User: One tyrosine in a target loop has binder side chains gathered all around it. The target is a bacterial protein containing an F420-non-reducing hydrogenase iron-sulfur subunit D domain, and the binder is a 68-residue minibinder.

Target sequence: MNSWHRKRPILAFFCNWAPYRCYLELGQSGMVLPYSICPIKVMCAGRLDTAIVLSAFEKGAEGVVIIGCKEKECRYGPGPGQAKKISETIRGLMHILGLEPERFSMVAFSYNEKNRLFKEMKSFAKTLSKLGKSPFALD

Starting binder: PITLTAKTLKEAKAKATRLAKRLNTKDIEYNPFYFEEDGERVVDVIRFDENSDSMENPYVYEIEYYDD

Predicted starting complex, target first:
Amino acid sequence: MNSWHRKRPILAFFCNWAPYRCYLELGQSGMVLPYSICPIKVMCAGRLDTAIVLSAFEKGAEGVVIIGCKEKECRYGPGPGQAKKISETIRGLMHILGLEPERFSMVAFSYNEKNRLFKEMKSFAKTLSKLGKSPFALD
Amino acid sequence: PITLTAKTLKEAKAKATRLAKRLNTKDIEYNPFYFEEDGERVVDVIRFDENSDSMENPYVYEIEYYDD
């Protein structure tokens, strides 16, 4: 069922460019993340398939965060704008599924922001912990 | 993933680093990552590939440790 090998998975979708660099630098610095965090690299947040995100929630993900490039740093040009539209679609479908809106976040990062990324990922994990188990989580 | 054990964090880090270096290719990067939460203490070796955003099996090794 849970192919991410976590009890309460938090899926973090990183755009390949600036956000991915921040995440790799986090790991290289030896920073300790909550065990729930599951990174997934994508080429562009603006091309992320909403079905993949919703499938993650249906499989029991506690939360999903999309970590995209800032507009001026996107190699695909319209990526950040498309990511916003994808985010609105996801939030609408989450409402239909009965998921708390706080289980989904969309943020943008530039290069050299690993410390901000660390803080935001810990904060997101804390928020999800306070909400409790996803309605789709298995016992 | 392939699950391993180590006595200490230092040993787990050393194992993860060695595995990552052996697995690295020109196109595929592997990196140790550190996780702790609610008694789970691991060092994961995570596969990163610029050409793929697959959600399947991103963890190639997970090294559990119990001492600091």

How do they meet?

Advisor: That tyrosine is target Y35. The binder's second strand runs alongside it, pairing backbones with target L33 and Y35, while the third strand reaches toward target Y20, P39 and K41. All structures and binding outcomes here are computed, not measured.

User: The first round mutates the binder from I to E at position 46 and F to M at position 48. What happens?

Advisor: Both are on the third strand, I46 against target P39 and F48 against target Y20, Y23 and L24. Computed binding goes down sharply, and no reliable pose emerges. Losing the aromatic ring may hurt, but the mutations cannot be separated. The starting binder remains the working design.

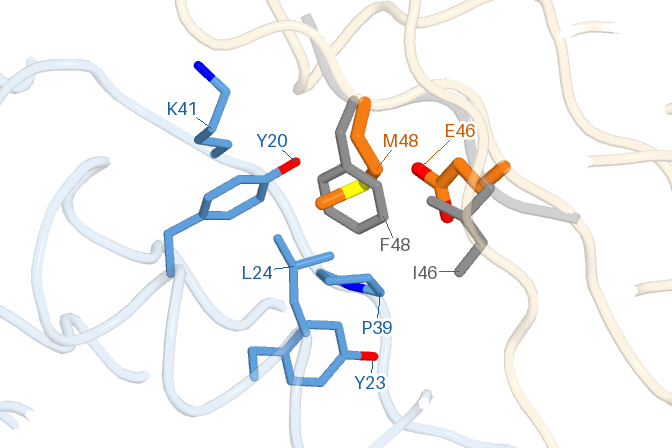
I to E at position 46 and F to M at position 48 near target Y20, Y23, L24 and P39, with old side chains gray, new ones orange and target residues blue. Each close-up shows one of several predicted models, with close polar atoms joined by dashes; the text counts only contacts that most of the models share.

User: What about T to R at position 3 and S to T at position 54?

Advisor: Neither T3, on the first strand, nor S54, in a loop, touches the target consistently. Computed binding goes far down, with no trustworthy pose. The contacts don't explain it.

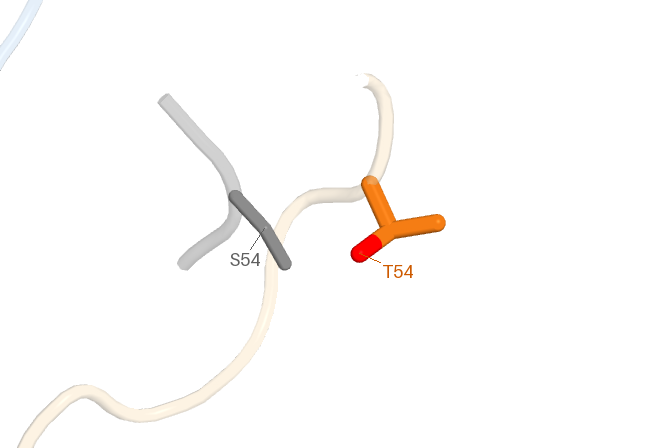
S to T at position 54, with no target residue near enough to draw.

User: And E to D at position 40, with D to L at position 53?

Advisor: Third-strand E40 leans on target Y35, while loop residue D53 has no stable partner. Computed binding goes down steeply, and the placement becomes uncertain. Aspartate may be too short, or leucine may unsettle the loop.

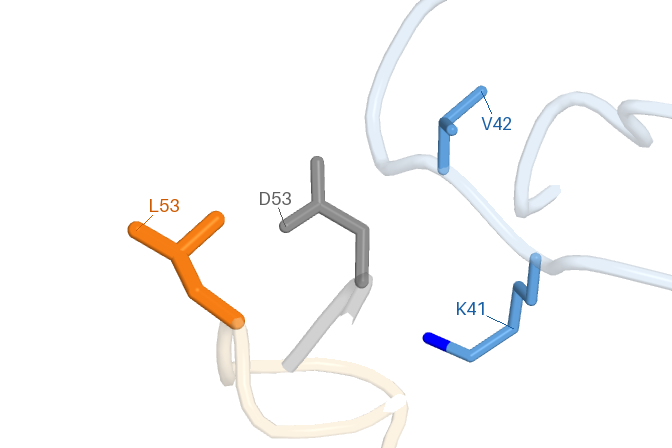
D to L at position 53, near target K41 and V42.

User: How do P to A at position 32 and E to L at position 36 fare?

Advisor: On the second strand, P32 grazes target G27, and E36 contacts target V32 while pairing with the L33 and Y35 backbone. Down goes computed binding, by a lot, without a dependable pose. Leucine can make the same backbone bonds, so altered strand shape is one possibility.

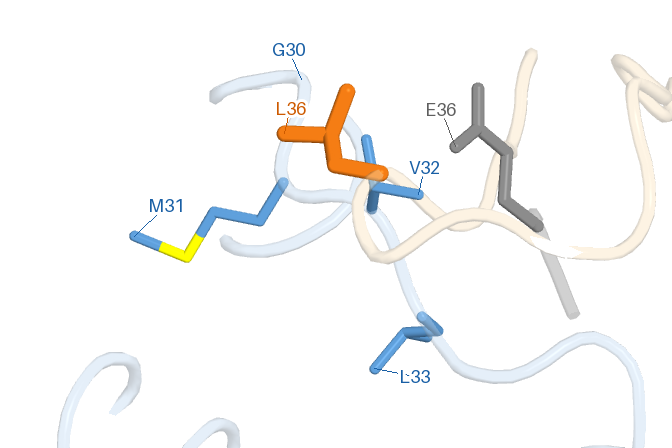
E to L at position 36, near target G30, M31, V32 and L33.

User: Suppose we take E to V at position 36 and N to A at position 57?

Advisor: E36 makes that same pairing, and loop residue N57 has no regular contact. Computed binding goes down heavily, leaving no convincing pose. Position 36 may prefer a polar side chain, though neither replacement comes alone.

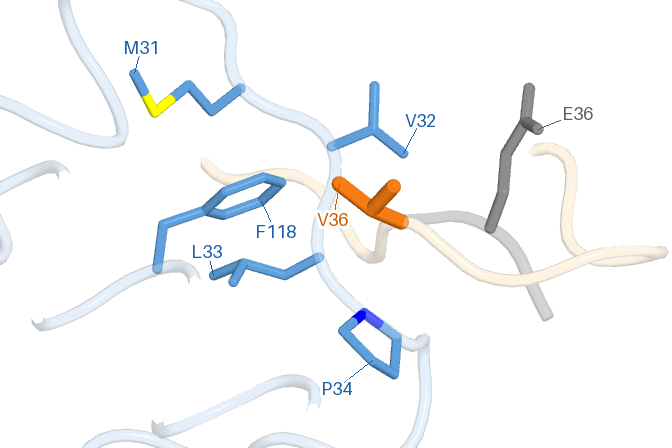
E to V at position 36, near target V32, L33 and P34.

User: What of E to Q at position 29 and N to P at position 57?

Advisor: Second-strand E29 only brushes target Y20, L24 and Q28, and N57 has no steady partner. Computed binding goes up greatly, making this the working design. The pose shifts: P57 rests on target M1 and C38, while Q29 holds no lasting contact. Binder N31 and E50 gain hydrogen bonds to target Q28 and Y20, though binder E36 and E37 lose some contacts. Proline may stiffen the loop and offer a nonpolar surface, but removing the charge at 29 could also contribute.

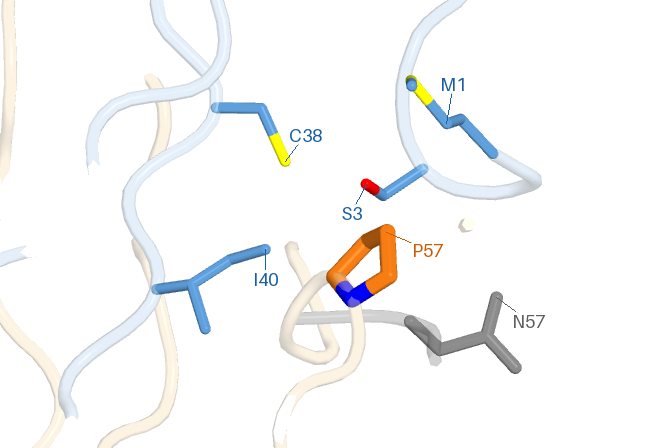
N to P at position 57, near target M1, S3, C38 and I40.

User: From there, F to K at position 48 and P to L at position 58?

Advisor: F48 now lies against target Y20, P39 and K41, and loop residue P58 against target P39. Computed binding goes a long way down. The binder docks differently, with K48 contacting target P101, E102 and S105, close to the like charge of R91. L58 has no steady contact. The original site probably suits the nonpolar rings better.

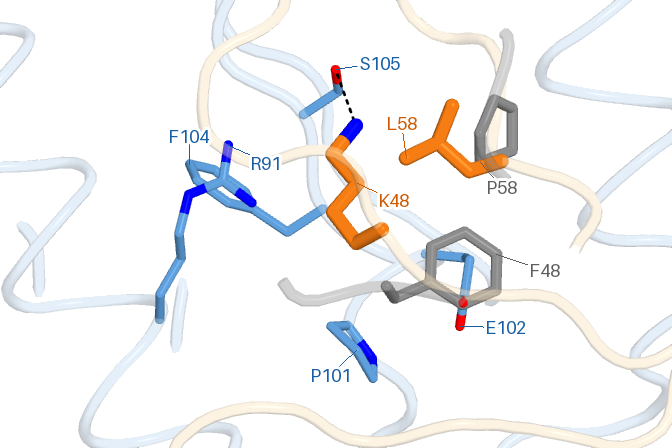
F to K at position 48 and P to L at position 58, with target R91, P101, E102 and S105.

User: What follows from F to A at position 33 and M to E at position 55?

Advisor: Second-strand F33 covers target Y23, L24 and G27 on a helix, and loop residue M55 touches target V42, L48 and I52. Computed binding goes down drastically, and no pose is credible. Shrinking one hydrophobic side chain and charging another plausibly weakens both patches.

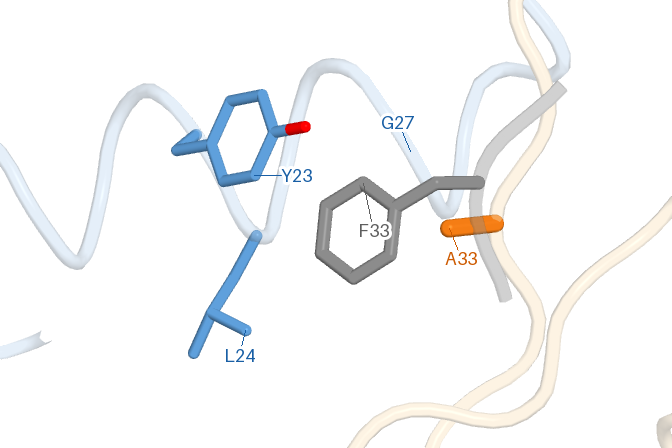
F to A at position 33, beside target Y23, L24 and G27.

User: And E to A at position 37, with P to L at position 57?

Advisor: Second-strand E37 touches target Y35 and hydrogen bonds to the target S36 backbone; P57 sits on target M1 and C38. By a wide margin, computed binding goes down, and the pose is unresolved. Alanine cannot make that side-chain bond, and leucine lacks proline's rigidity; either could matter.

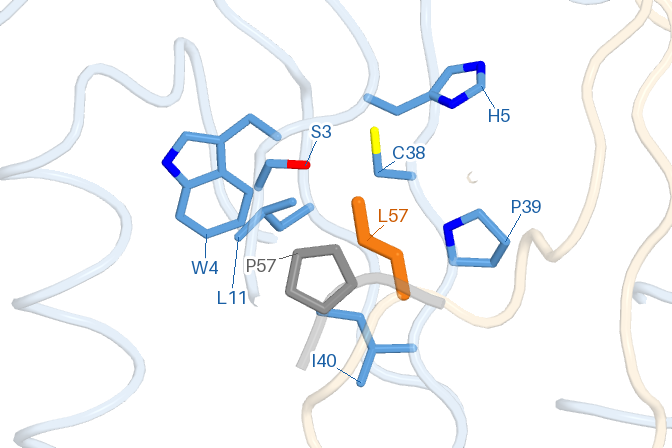
P to L at position 57, near target W4, C38 and P39.

User: How about D to S at position 44 and S to Q at position 52?

Advisor: Third-strand D44 now just skims target W4, and loop residue S52 makes a backbone hydrogen bond with target K41. Computed binding goes down severely, with no firm placement. These contacts offer no clear reason.

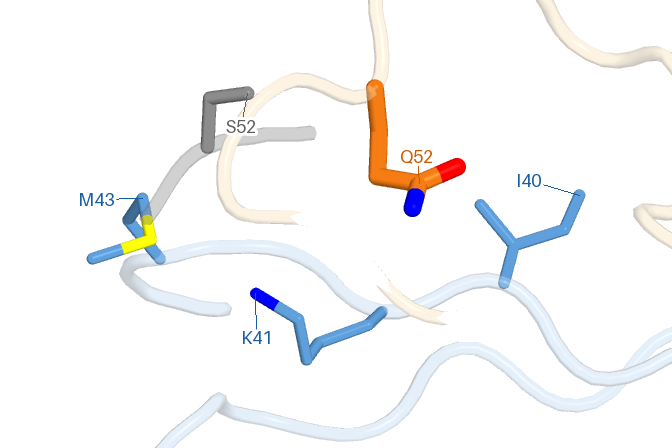
S to Q at position 52, near target I40, K41 and M43.

User: What do F to Y at position 33 and F to E at position 35 do?

Advisor: F33 covers the helix at target Y23, L24 and G27, and its strand neighbour F35 meets target L33 and S36. Computed binding goes well down, and the prediction is left without a reliable pose. A hydroxyl or a charge may be costly to bury against these leucines.

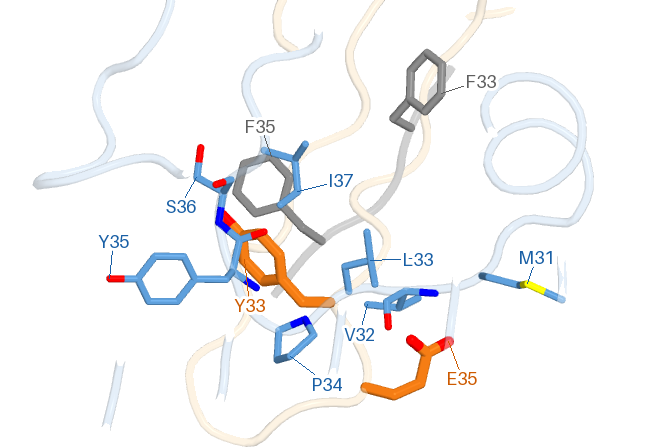
F to Y at position 33 and F to E at position 35, with target L33, Y35, S36 and I37.

User: Then Y to F at position 34 and D to S at position 53?

Advisor: Second-strand Y34 lies on target G30 and V32 and pairs with the target L33 backbone. D53 now touches target V42 and hydrogen bonds to the target M43 backbone. Computed binding goes down substantially, with the pose in doubt. Phenylalanine keeps the ring, so perhaps the shorter serine cannot hold the bond to M43.

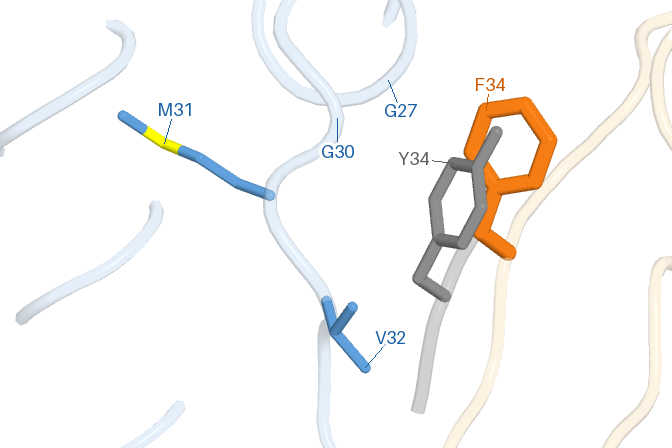
Y to F at position 34, near target G27, G30, M31 and V32.

User: What about F to D at position 48 and P to G at position 58?

Advisor: F48 contacts target Y20, P39 and K41, sharing P39 with binder P58. Computed binding again goes far down, and no clear pose appears. Aspartate removes the aromatic surface and glycine likely loosens the loop. Methionine, lysine and aspartate at 48 all accompany losses, suggesting the ring matters.

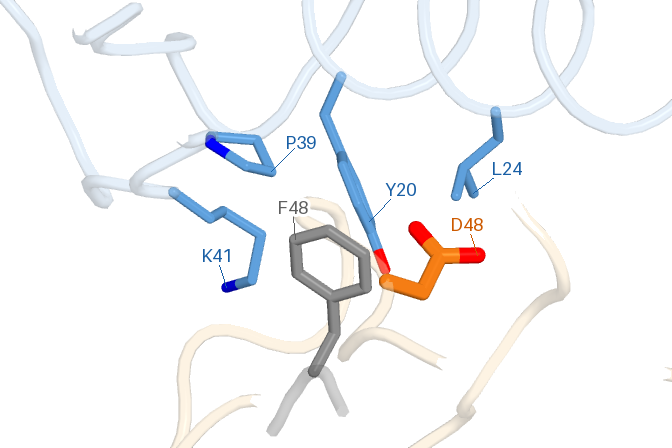
F to D at position 48, near target Y20, L24, P39 and K41.

User: And F to I at position 35, with P to N at position 57?

Advisor: F35 meets target L33 and S36, and P57 meets target M1 and C38. Computed binding goes down hard, without a believable pose. Hydrophobicity alone may not suffice at 35, but restoring the original asparagine could equally be responsible.

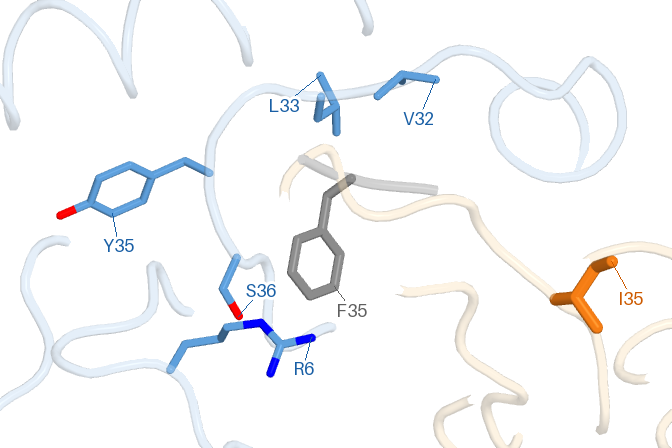
F to I at position 35, near target V32, L33, Y35 and S36.

User: What comes of E to V at position 40 and I to E at position 46?

Advisor: E40 now forms a salt bridge with target R6, and I46 touches target W4 and P39. Computed binding goes up strongly, and this becomes the working design. V40 settles against target Y35, while E46 contacts and hydrogen bonds to target Y23. Binder E36 and E37 recover bonds to the target Y35 backbone, though binder N31 loses its bond to target Q28. Valine suits a strand and an aromatic neighbour, and glutamate can accept a bond from a tyrosine hydroxyl, so both may help. E46 also appears in the first round's loss, so its effect probably depends on the surrounding sequence.

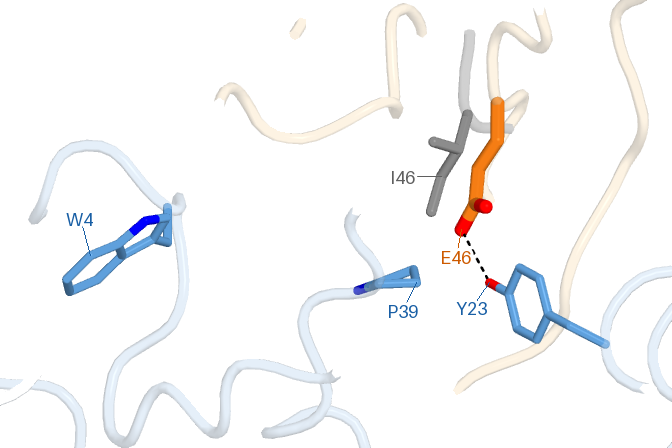
I to E at position 46, near target W4, Y23 and P39.

User: On that design, D to E at position 49 and N to Q at position 51?

Advisor: In the loop, D49 makes a backbone hydrogen bond with target K41, and N51 lightly touches target M43. Computed binding goes down a great deal, and the docking is uncertain. Both mutations only add a methylene, so the loop's shape may rely on short side chains.

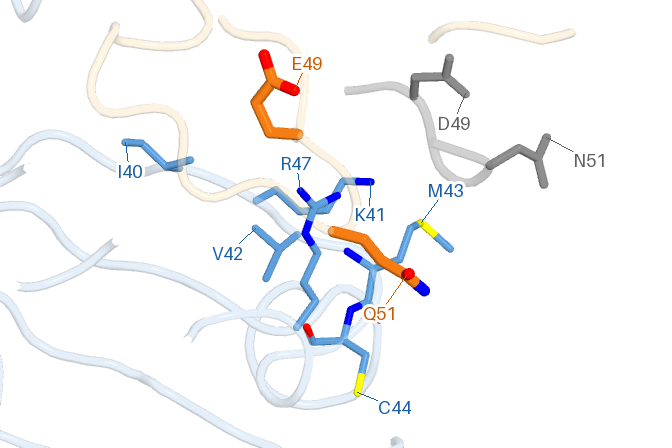
D to E at position 49 and N to Q at position 51, near target K41, V42 and M43.

User: And E to F at position 46, with P to S at position 57?

Advisor: E46 hydrogen bonds to target Y23, and P57 now rests on target W4 and C38. Computed binding goes down considerably. F46 contacts target P39 instead, S57 finds no steady partner, and binder P58 slips off target P39. Losing the hydrogen bond, loosening the loop, or both could explain it.

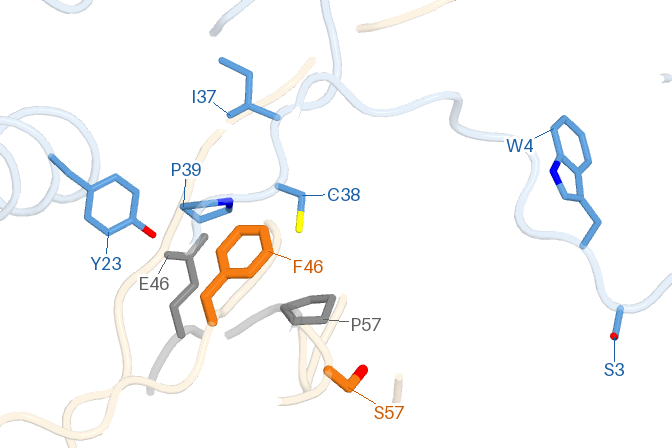
E to F at position 46 and P to S at position 57, with target W4, Y23, C38 and P39.

User: Which design comes out best?

Advisor: The one carrying E to Q at position 29, E to V at position 40, I to E at position 46 and N to P at position 57. Its computed binding is far above the start, with a confidently predicted interface.

Final binder: PITLTAKTLKEAKAKATRLAKRLNTKDIQYNPFYFEEDGVRVVDVERFDENSDSMEPPYVYEIEYYDD

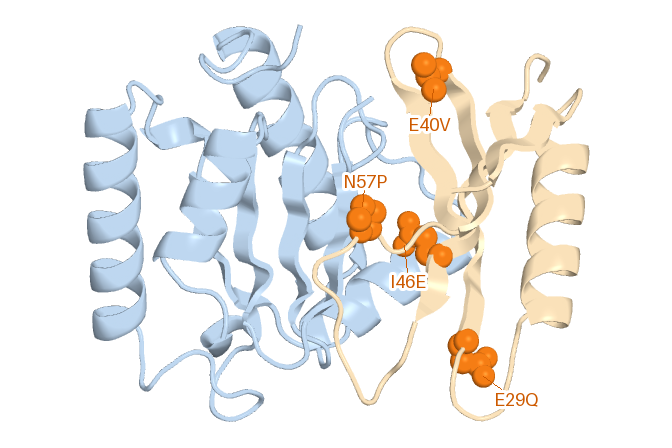
The final complex, with the target pale blue, the binder pale orange and side chains that differ from the start as orange spheres.

User: So what does this target want?

Advisor: Mutations come in pairs, so single preferences are inferred. The predictions favor a strand pairing with target L33 and Y35 through binder Y34 and E36. They favor aromatic rings at binder 33, 35 and 48, against the target's Y23 and L24, its L33 to I37 stretch, and its Y20 and K41, respectively. Small nonpolar V40 and V42 on the binder flank target Y35.

Acidic binder residues supply specific bonds: E37 to target R8 and S36, D44 and E62 to target R6, and E46 to target Y23. The binder loop does best with short polar residues at 49 and 51 to 53, near target K41 to M43, methionine at 55, and prolines at 57 and 58 against target W4, C38 and P39.

The predictions argue against shrinking or charging those aromatic rings, replacing those prolines, or assuming that a conservative loop mutation is harmless.